# Side-chain swaps in a nanobody against peflin

The target is peflin: MIGMFDRDRNGTINFNEFAALWKYIQDWRNCFERFDRDRSGNIDANELNHALQTFGYNVSPAFCAVLVRKFDRSDARTMKLDDFIQCCVMIKSLTEAFRKKDTALRGTVKIHYEEFLEMVLENGIH

The starting nanobody, numbered sequentially along its chain: EVKLVESGGGLVQPGGSLRLSCAASGFTFSKFLMAWYRQTPGKQRDLVADITPYGYQYYGDSVKGRFTISRDNTKNTVYLQMNSLKPEDTAVYYCTALRFTFATPGEIYESWGQGTQVTVSS

Co-folded model of the target and the binder:
């Protein structure tokens, strides 16, 4: 019964789901390689800045240096592909949460302290 | 229909200048990274310069200090000012437009013009 249960449960990945995951990873790899200008296999803060701006996120090189430091597990001040993906997904999640409150699209919001803490907990943790 | 049309190429003497233009239509120009690539016969395309939607610029090492990329979002046009031209700059120059969306899976939209010839010869 466990085998039938496992096969019918969300722990089983069929061929179509695997193909979709593979395409998703390849699309991110293509993006990564587009901005890895020196072909080092890593993205530095300036390259990350260009990528994020291409995605429509108006961030500075200084902020991207902070991002690289946060996601760089190697202390090389660069990002590998998996770090880049995690960083971009987080920025997307936080930006979506911000834009829900920035209905006038001004790039700034006024939020109460507890509301800010809730936003961070819901989008920046777990 | 997405369309990128390059112009301004031609024959110029070493040390001379040219200004390339790329007129864009069929997409929201202000949201795209715009770039110039160049290609000589038998070689891979090289990134010359690009400019983000927010105006940040990148230049290849061989053109830094001589070329200037700019964009005019009201005219949907990107420019490449090429100064102090060298014979090594002889190539077909391509305008490109790139946008990466967070649709799942992450998709890259990329479009290319047909190119304009630049020849630097005495």
């Amino acid at each position: 019964m466990i085998g039938m249960f496992d096969r019918d449960r969300n722990g089983t990945i069929n061929f179509n789901e695997f193909a979709a995951l593979w395409k998703y990873i390849q699309d991110w790899r293509n993006c990564f390689e587009r901005f890895d200008r020196d072909r080092s296999g890593n993205i530095d803060a300036n390259e990350l800045n260009h990528a994020l701006q291409t995605f429509g996120y108006n961030v500075s090189p200084a902020f991207c240096a902070v991002l690289v430091r946060k996601f760089d597990r190697s202390d090389a001040r660069t990002m590998k592909l998996d770090d880049f993906i995690q960083c971009c997904v987080m920025i997307k999640s936080l930006t979506e949460a911000f834009r829900k409150k920035d209905t006038a699209l001004r790039g700034t919001v006024k939020i109460h302290y507890e509301e800010f803490l809730e936003m961070v907990l819901e989008n920046g943790i777990h | 229909e997405v369309k990128l049309v390059e112009s301004g190429g031609g024959l110029v003497q070493p040390g001379g200048s040219l200004r390339l233009s790329c007129a864009a239509s069929g997409f929201t120009f202000s949201k795209f990274l715009m770039a110039w690539y160049r290609q000589t016969p038998g070689k891979q395309r090289d990134l010359v310069a690009d400019i983000t939607p927010y105006g940040y610029q990148y230049y290849g090492d061989s053109v830094k200090g001589r070329f200037t990329i700019s964009r005019d979002n009201t005219k949907n046009t990107v420019y490449l000012q090429m100064n102090s031209l060298k014979p090594e700059d002889t190539a077909v120059y391509y305008c490109t437009a790139l946008r990466f969306t967070f649709a799942t899976p992450g998709e890259i939209y990329e479009s290319w013009g047909q190119g304009t010839q630049v020849t630097v010869s005495s």

All structures and binding effects described here are computed predictions; none has been measured.

## 1. F100→T and G106→Q

Swapping F100→T and G106→Q together in CDR3 gives a predicted loss against the starting design, our first template. F100 lies against the target's helical residues C31 and F55, while G106 only grazes peflin's D27. The variant cannot be placed reliably on the target. Threonine may be too short, or glutamine may crowd the loop, but the two effects cannot be separated.

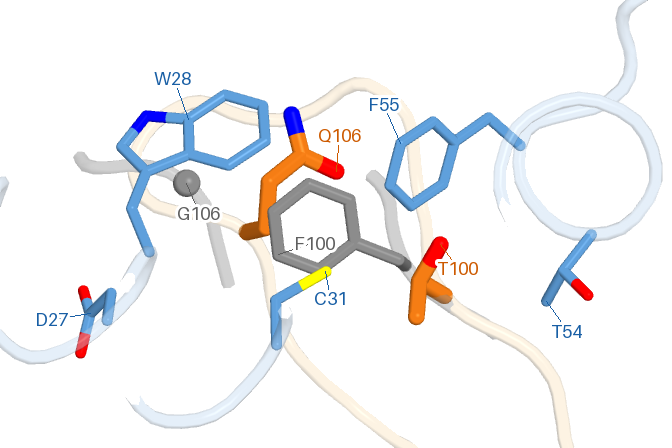
F100→T and G106→Q beside peflin's D27, W28, C31 and F55, with old side chains gray, new ones orange and target residues blue. Dashes in these pictures mark polar contacts in a single prediction; some don't hold up in repeat predictions, and the text doesn't count them.

## 2. L98→Q

With L98→Q in CDR3, the design ranks lower. The leucine rests against R34 on a peflin helix, and the glutamine variant has no dependable pose. Arginine has a nonpolar stem, so a neutral amide plausibly sacrifices hydrophobic contact and offers little in return.

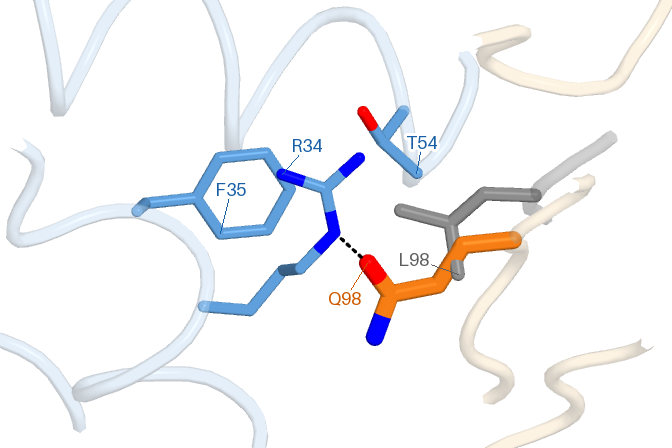
L98→Q near peflin's R34, F35 and T54.

## 3. Y58→V

The CDR2 swap Y58→V is predicted to be harmful. The tyrosine leans on R37 in a target loop, and with valine the binding geometry becomes uncertain. Aromatic rings give arginine a broad face to lie against, which a short, branched side chain probably cannot replace.

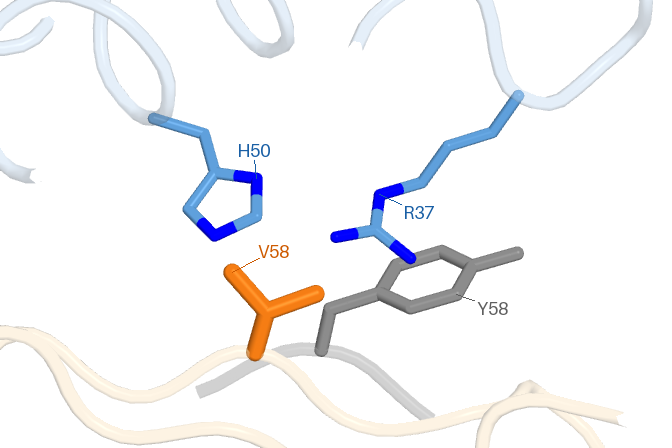
Y58→V with target residues R37 and H50.

## 4. Y56→S

Y56→S, also in CDR2, brings a large predicted gain, and this variant becomes the template. The tyrosine sat against peflin's Q53 and P61. Serine instead hydrogen-bonds to the target's H50 and, through its backbone, to Q53, while the nanobody's D50 comes into contact with that same histidine. My reading is that removing the ring lets CDR2 settle against a polar stretch of helix.

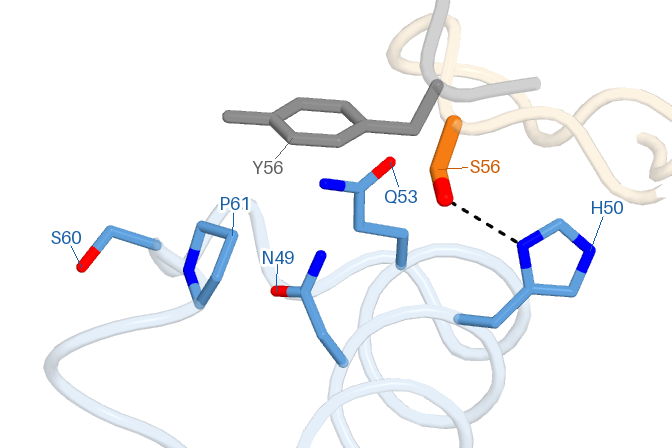
Y56→S among peflin's N49, H50, Q53 and P61.

## 5. F100→N

For F100→N, the predicted effect is strongly negative. In the current template, this CDR3 ring fills a largely nonpolar patch formed by peflin's C31, R34, F35, T54 and F55. No convincing complex emerges with asparagine. This isolated swap shows that the position matters, perhaps because its side chain must be long enough to reach the patch.

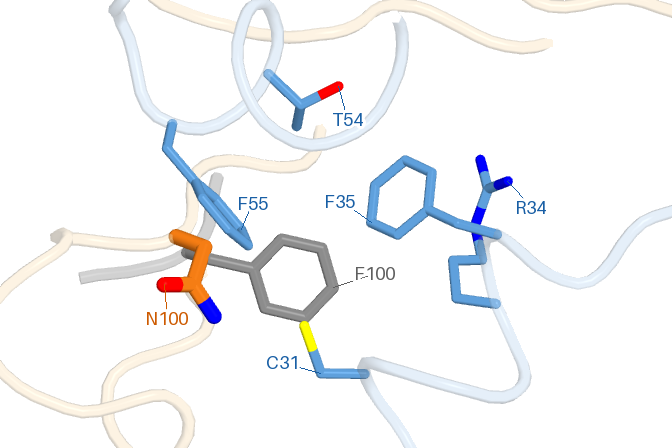
F100→N facing the target's C31, R34, F35, T54 and F55.

## 6. P53→K

P53→K in CDR2 ranks below the template. Proline only skims peflin's Q53 and T54, and lysine is just as peripheral beside Q53 and G56. Nearby, the nanobody's S56 trades its hydrogen bond to target H50 for one to Q53, and its Y54 loses touch with target Y57. In CDR3, P105 picks up peflin's Y24 and W28. Proline restricts the backbone, so its value may lie in positioning its neighbours.

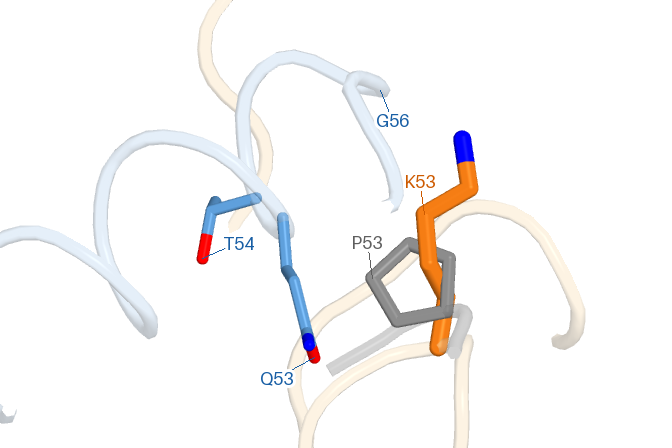
P53→K next to peflin's Q53, T54 and G56.

## 7. Y54→S

By the model, Y54→S makes the nanobody far less likely to bind. This CDR2 tyrosine lies along peflin's Q53 and the loop residues G56, Y57 and N58, hydrogen-bonding to the G56 backbone. The serine variant finds no trustworthy placement. It keeps a hydroxyl, but presumably cannot cover the surface that the ring does.

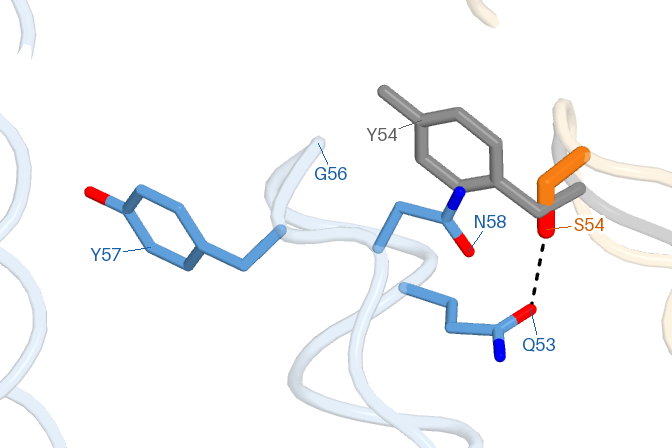
Y54→S alongside target residues Q53, G56, Y57 and N58.

## 8. Y54→A and Q57→T

Pairing Y54→A with Q57→T in CDR2 produces a large predicted loss. Alanine removes the ring that spans peflin's Q53 and G56 to N58, whereas the nanobody's Q57 only brushes target H50. The resulting pose is too uncertain to interpret. Given step 7, I suspect the missing ring, though a contribution from Q57→T cannot be excluded.

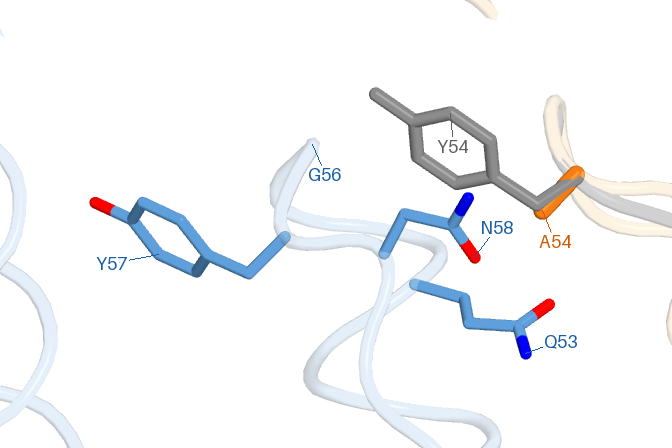
Y54→A, with the variant laid onto the template's pose, by peflin's Q53, G56, Y57 and N58.

## 9. L98→E and F102→W

Together, the CDR3 swaps L98→E and F102→W are predicted to be harmless but no improvement, so the template stays. Glutamate turns leucine's contact with peflin's R34 into a salt bridge. The nanobody's D50 also pairs with that arginine, but its E110 stops doing so.

F102 touches the target's W28, C31 and F55. Tryptophan gives up C31, reaches peflin's Y57, C88 and K92, and hydrogen-bonds to Y57. These new contacts bring no net benefit: each swap may be neutral, or one may offset the other.

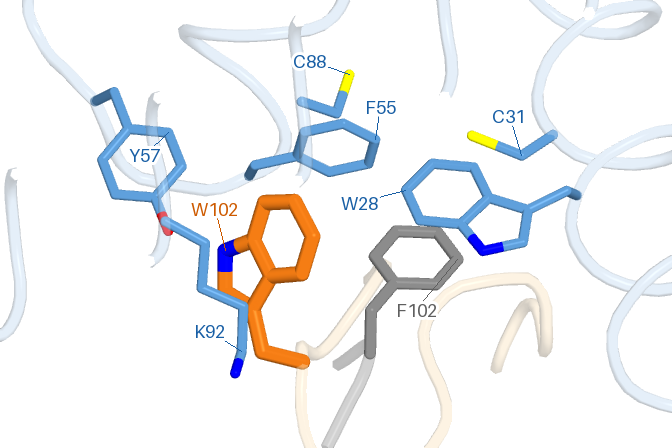
F102→W amid peflin's W28, C31, F55, Y57, C88 and K92.

## 10. Y54→T

The Y54→T variant ranks far lower. It lacks the tyrosine that covers peflin's Q53 and adjoining loop and bonds to the G56 backbone, and it cannot be positioned with any certainty. Threonine's extra methyl over serine appears to be no substitute for a ring.

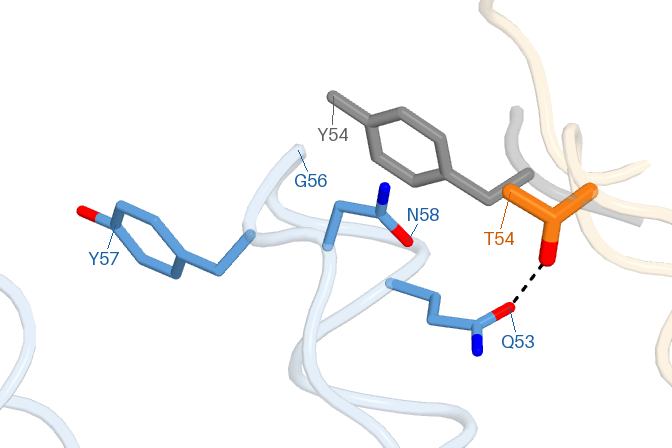
Y54→T with the target's Q53, G56, Y57 and N58.

## 11. Y58→S

Y58→S has a negative predicted effect. Where tyrosine lay against peflin's R37, serine hydrogen-bonds to it and touches target H50. The nanobody's Y54 also loses contact with target Y57. Taken with the valine in step 3, this suggests that a broad surface against the arginine is worth more than a hydrogen bond to it.

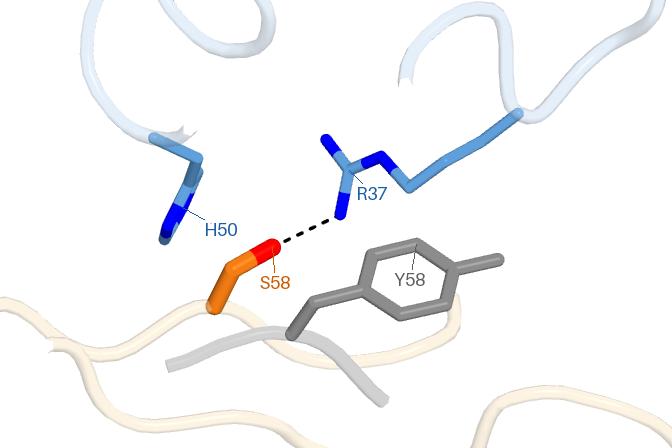
Y58→S beside peflin's R37 and H50.

## 12. F102→V

F102→V in CDR3 is predicted to be helpful and is carried into the template. Phenylalanine meets peflin's W28, C31 and F55; valine keeps W28 and F55 and exchanges C31 for the helical residues C88, V89 and K92. The nanobody's P105 now rests on target D27 and W28, and its S56 replaces D50 in nestling against target H50. A compact hydrophobic side chain may let the loop seat more snugly in this mostly nonpolar site.

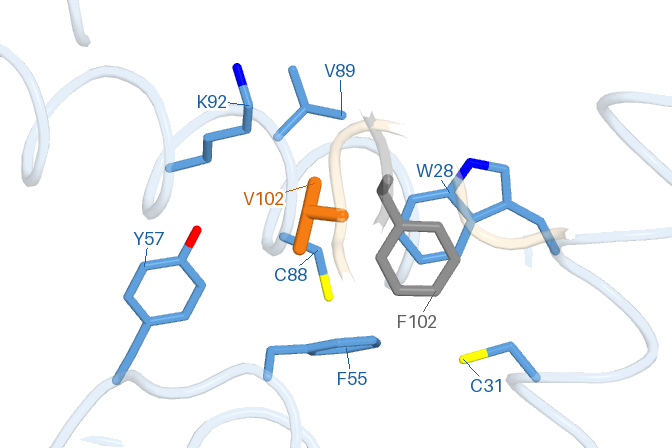
F102→V among target residues W28, F55, C88, V89 and K92.

## 13. Y58→W and F100→Q

Combining Y58→W in CDR2 with F100→Q in CDR3 yields a predicted gain, and both enter the template. Tryptophan keeps tyrosine's contact with peflin's R37, possibly giving it a wider aromatic face. Glutamine retains phenylalanine's contacts with target C31 and F55 but loses R34.

Position 100 therefore need not be aromatic, at least in this setting. Glutamine is longer than threonine or asparagine, which fits the idea that reach matters. Neither swap is tested alone, so the gain belongs to the pair.

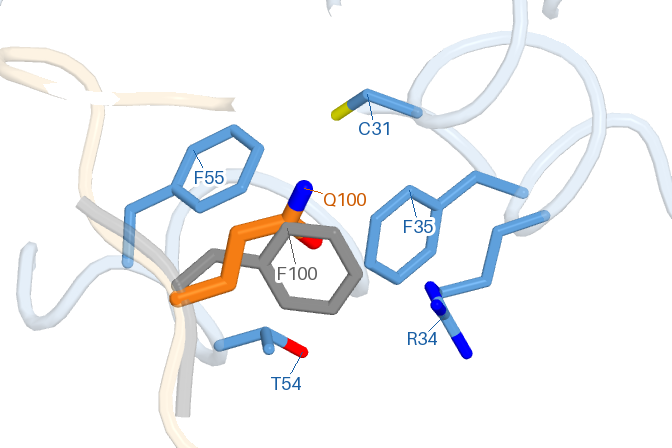
F100→Q near peflin's C31, R34, F35, T54 and F55.

## 14. P105→F

P105→F leaves the design less likely to bind, by the model. This CDR3 proline sits against peflin's D27 and W28, and phenylalanine keeps both while extending to C31 and F55. Meanwhile, the nanobody's V102 loses target C88 and V89. The larger ring, or the loss of proline's stiffness, may lift the valine out of its seat.

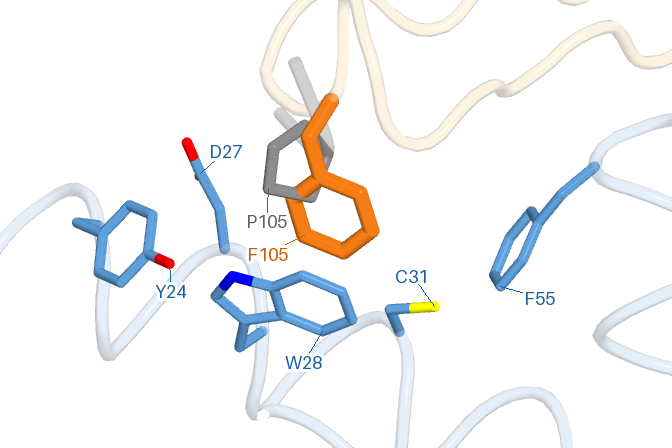
P105→F by the target's Y24, D27, W28, C31 and F55.

## 15. Y54→F

With Y54→F in CDR2, the predicted effect is neutral, and the template is unchanged. Phenylalanine lies against peflin's Q53, G56, Y57 and N58 as tyrosine does, but lacks the hydrogen bond to the G56 backbone. Set beside the serine and threonine results, this points to the ring as the essential feature and the hydroxyl as dispensable.

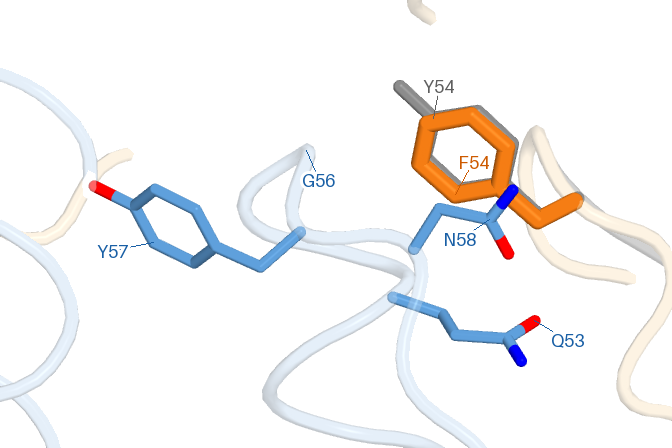
Y54→F against peflin's Q53, G56, Y57 and N58.

## What peflin wants from a binder

The best design is the template from step 13. It carries Y56→S, Y58→W, F100→Q and F102→V, and ranks far higher than the start, with a confidently predicted interface.

Its sequence: EVKLVESGGGLVQPGGSLRLSCAASGFTFSKFLMAWYRQTPGKQRDLVADITPYGSQWYGDSVKGRFTISRDNTKNTVYLQMNSLKPEDTAVYYCTALRQTVATPGEIYESWGQGTQVTVSS

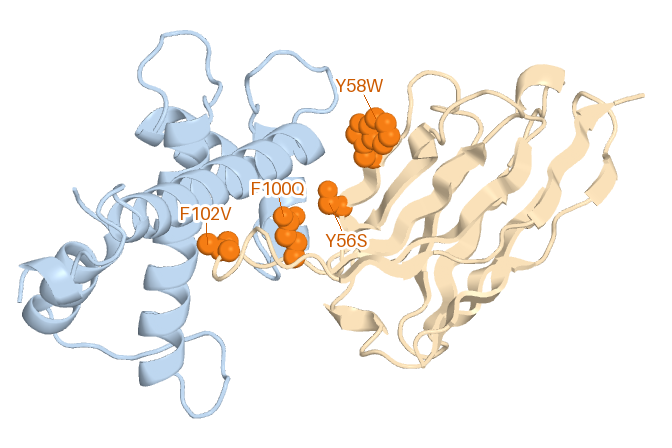
The final complex, with peflin pale blue, the nanobody pale orange and side chains that differ from the start as orange spheres.

In CDR2, the predictions favor aromatic rings flanking a small polar residue. Position 54 takes tyrosine or phenylalanine against peflin's loop from G56 to N58, and position 58 takes tryptophan or tyrosine against its R37. Between them, the nanobody's S56 joins its D50 and T52 in hydrogen bonding to the target's H50 and Q53 patch. D50 also forms a salt bridge with target R37, and L33 in CDR1 adds a contact with target T54.

In CDR3, they favor fit over bulk: a compact valine at 102 against peflin's W28, F55, C88, V89 and K92, and a side chain at 100 long enough to reach its C31 and F55. Phenylalanine serves there, as does glutamine when accompanied by the nanobody's W58.

The predictions argue against short side chains at nanobody positions 54, 58 and 100, tyrosine at 56, glutamine at 98, and the swaps P53→K and P105→F. A side chain that makes new contacts can still lower predicted binding, so check what its neighbours give up.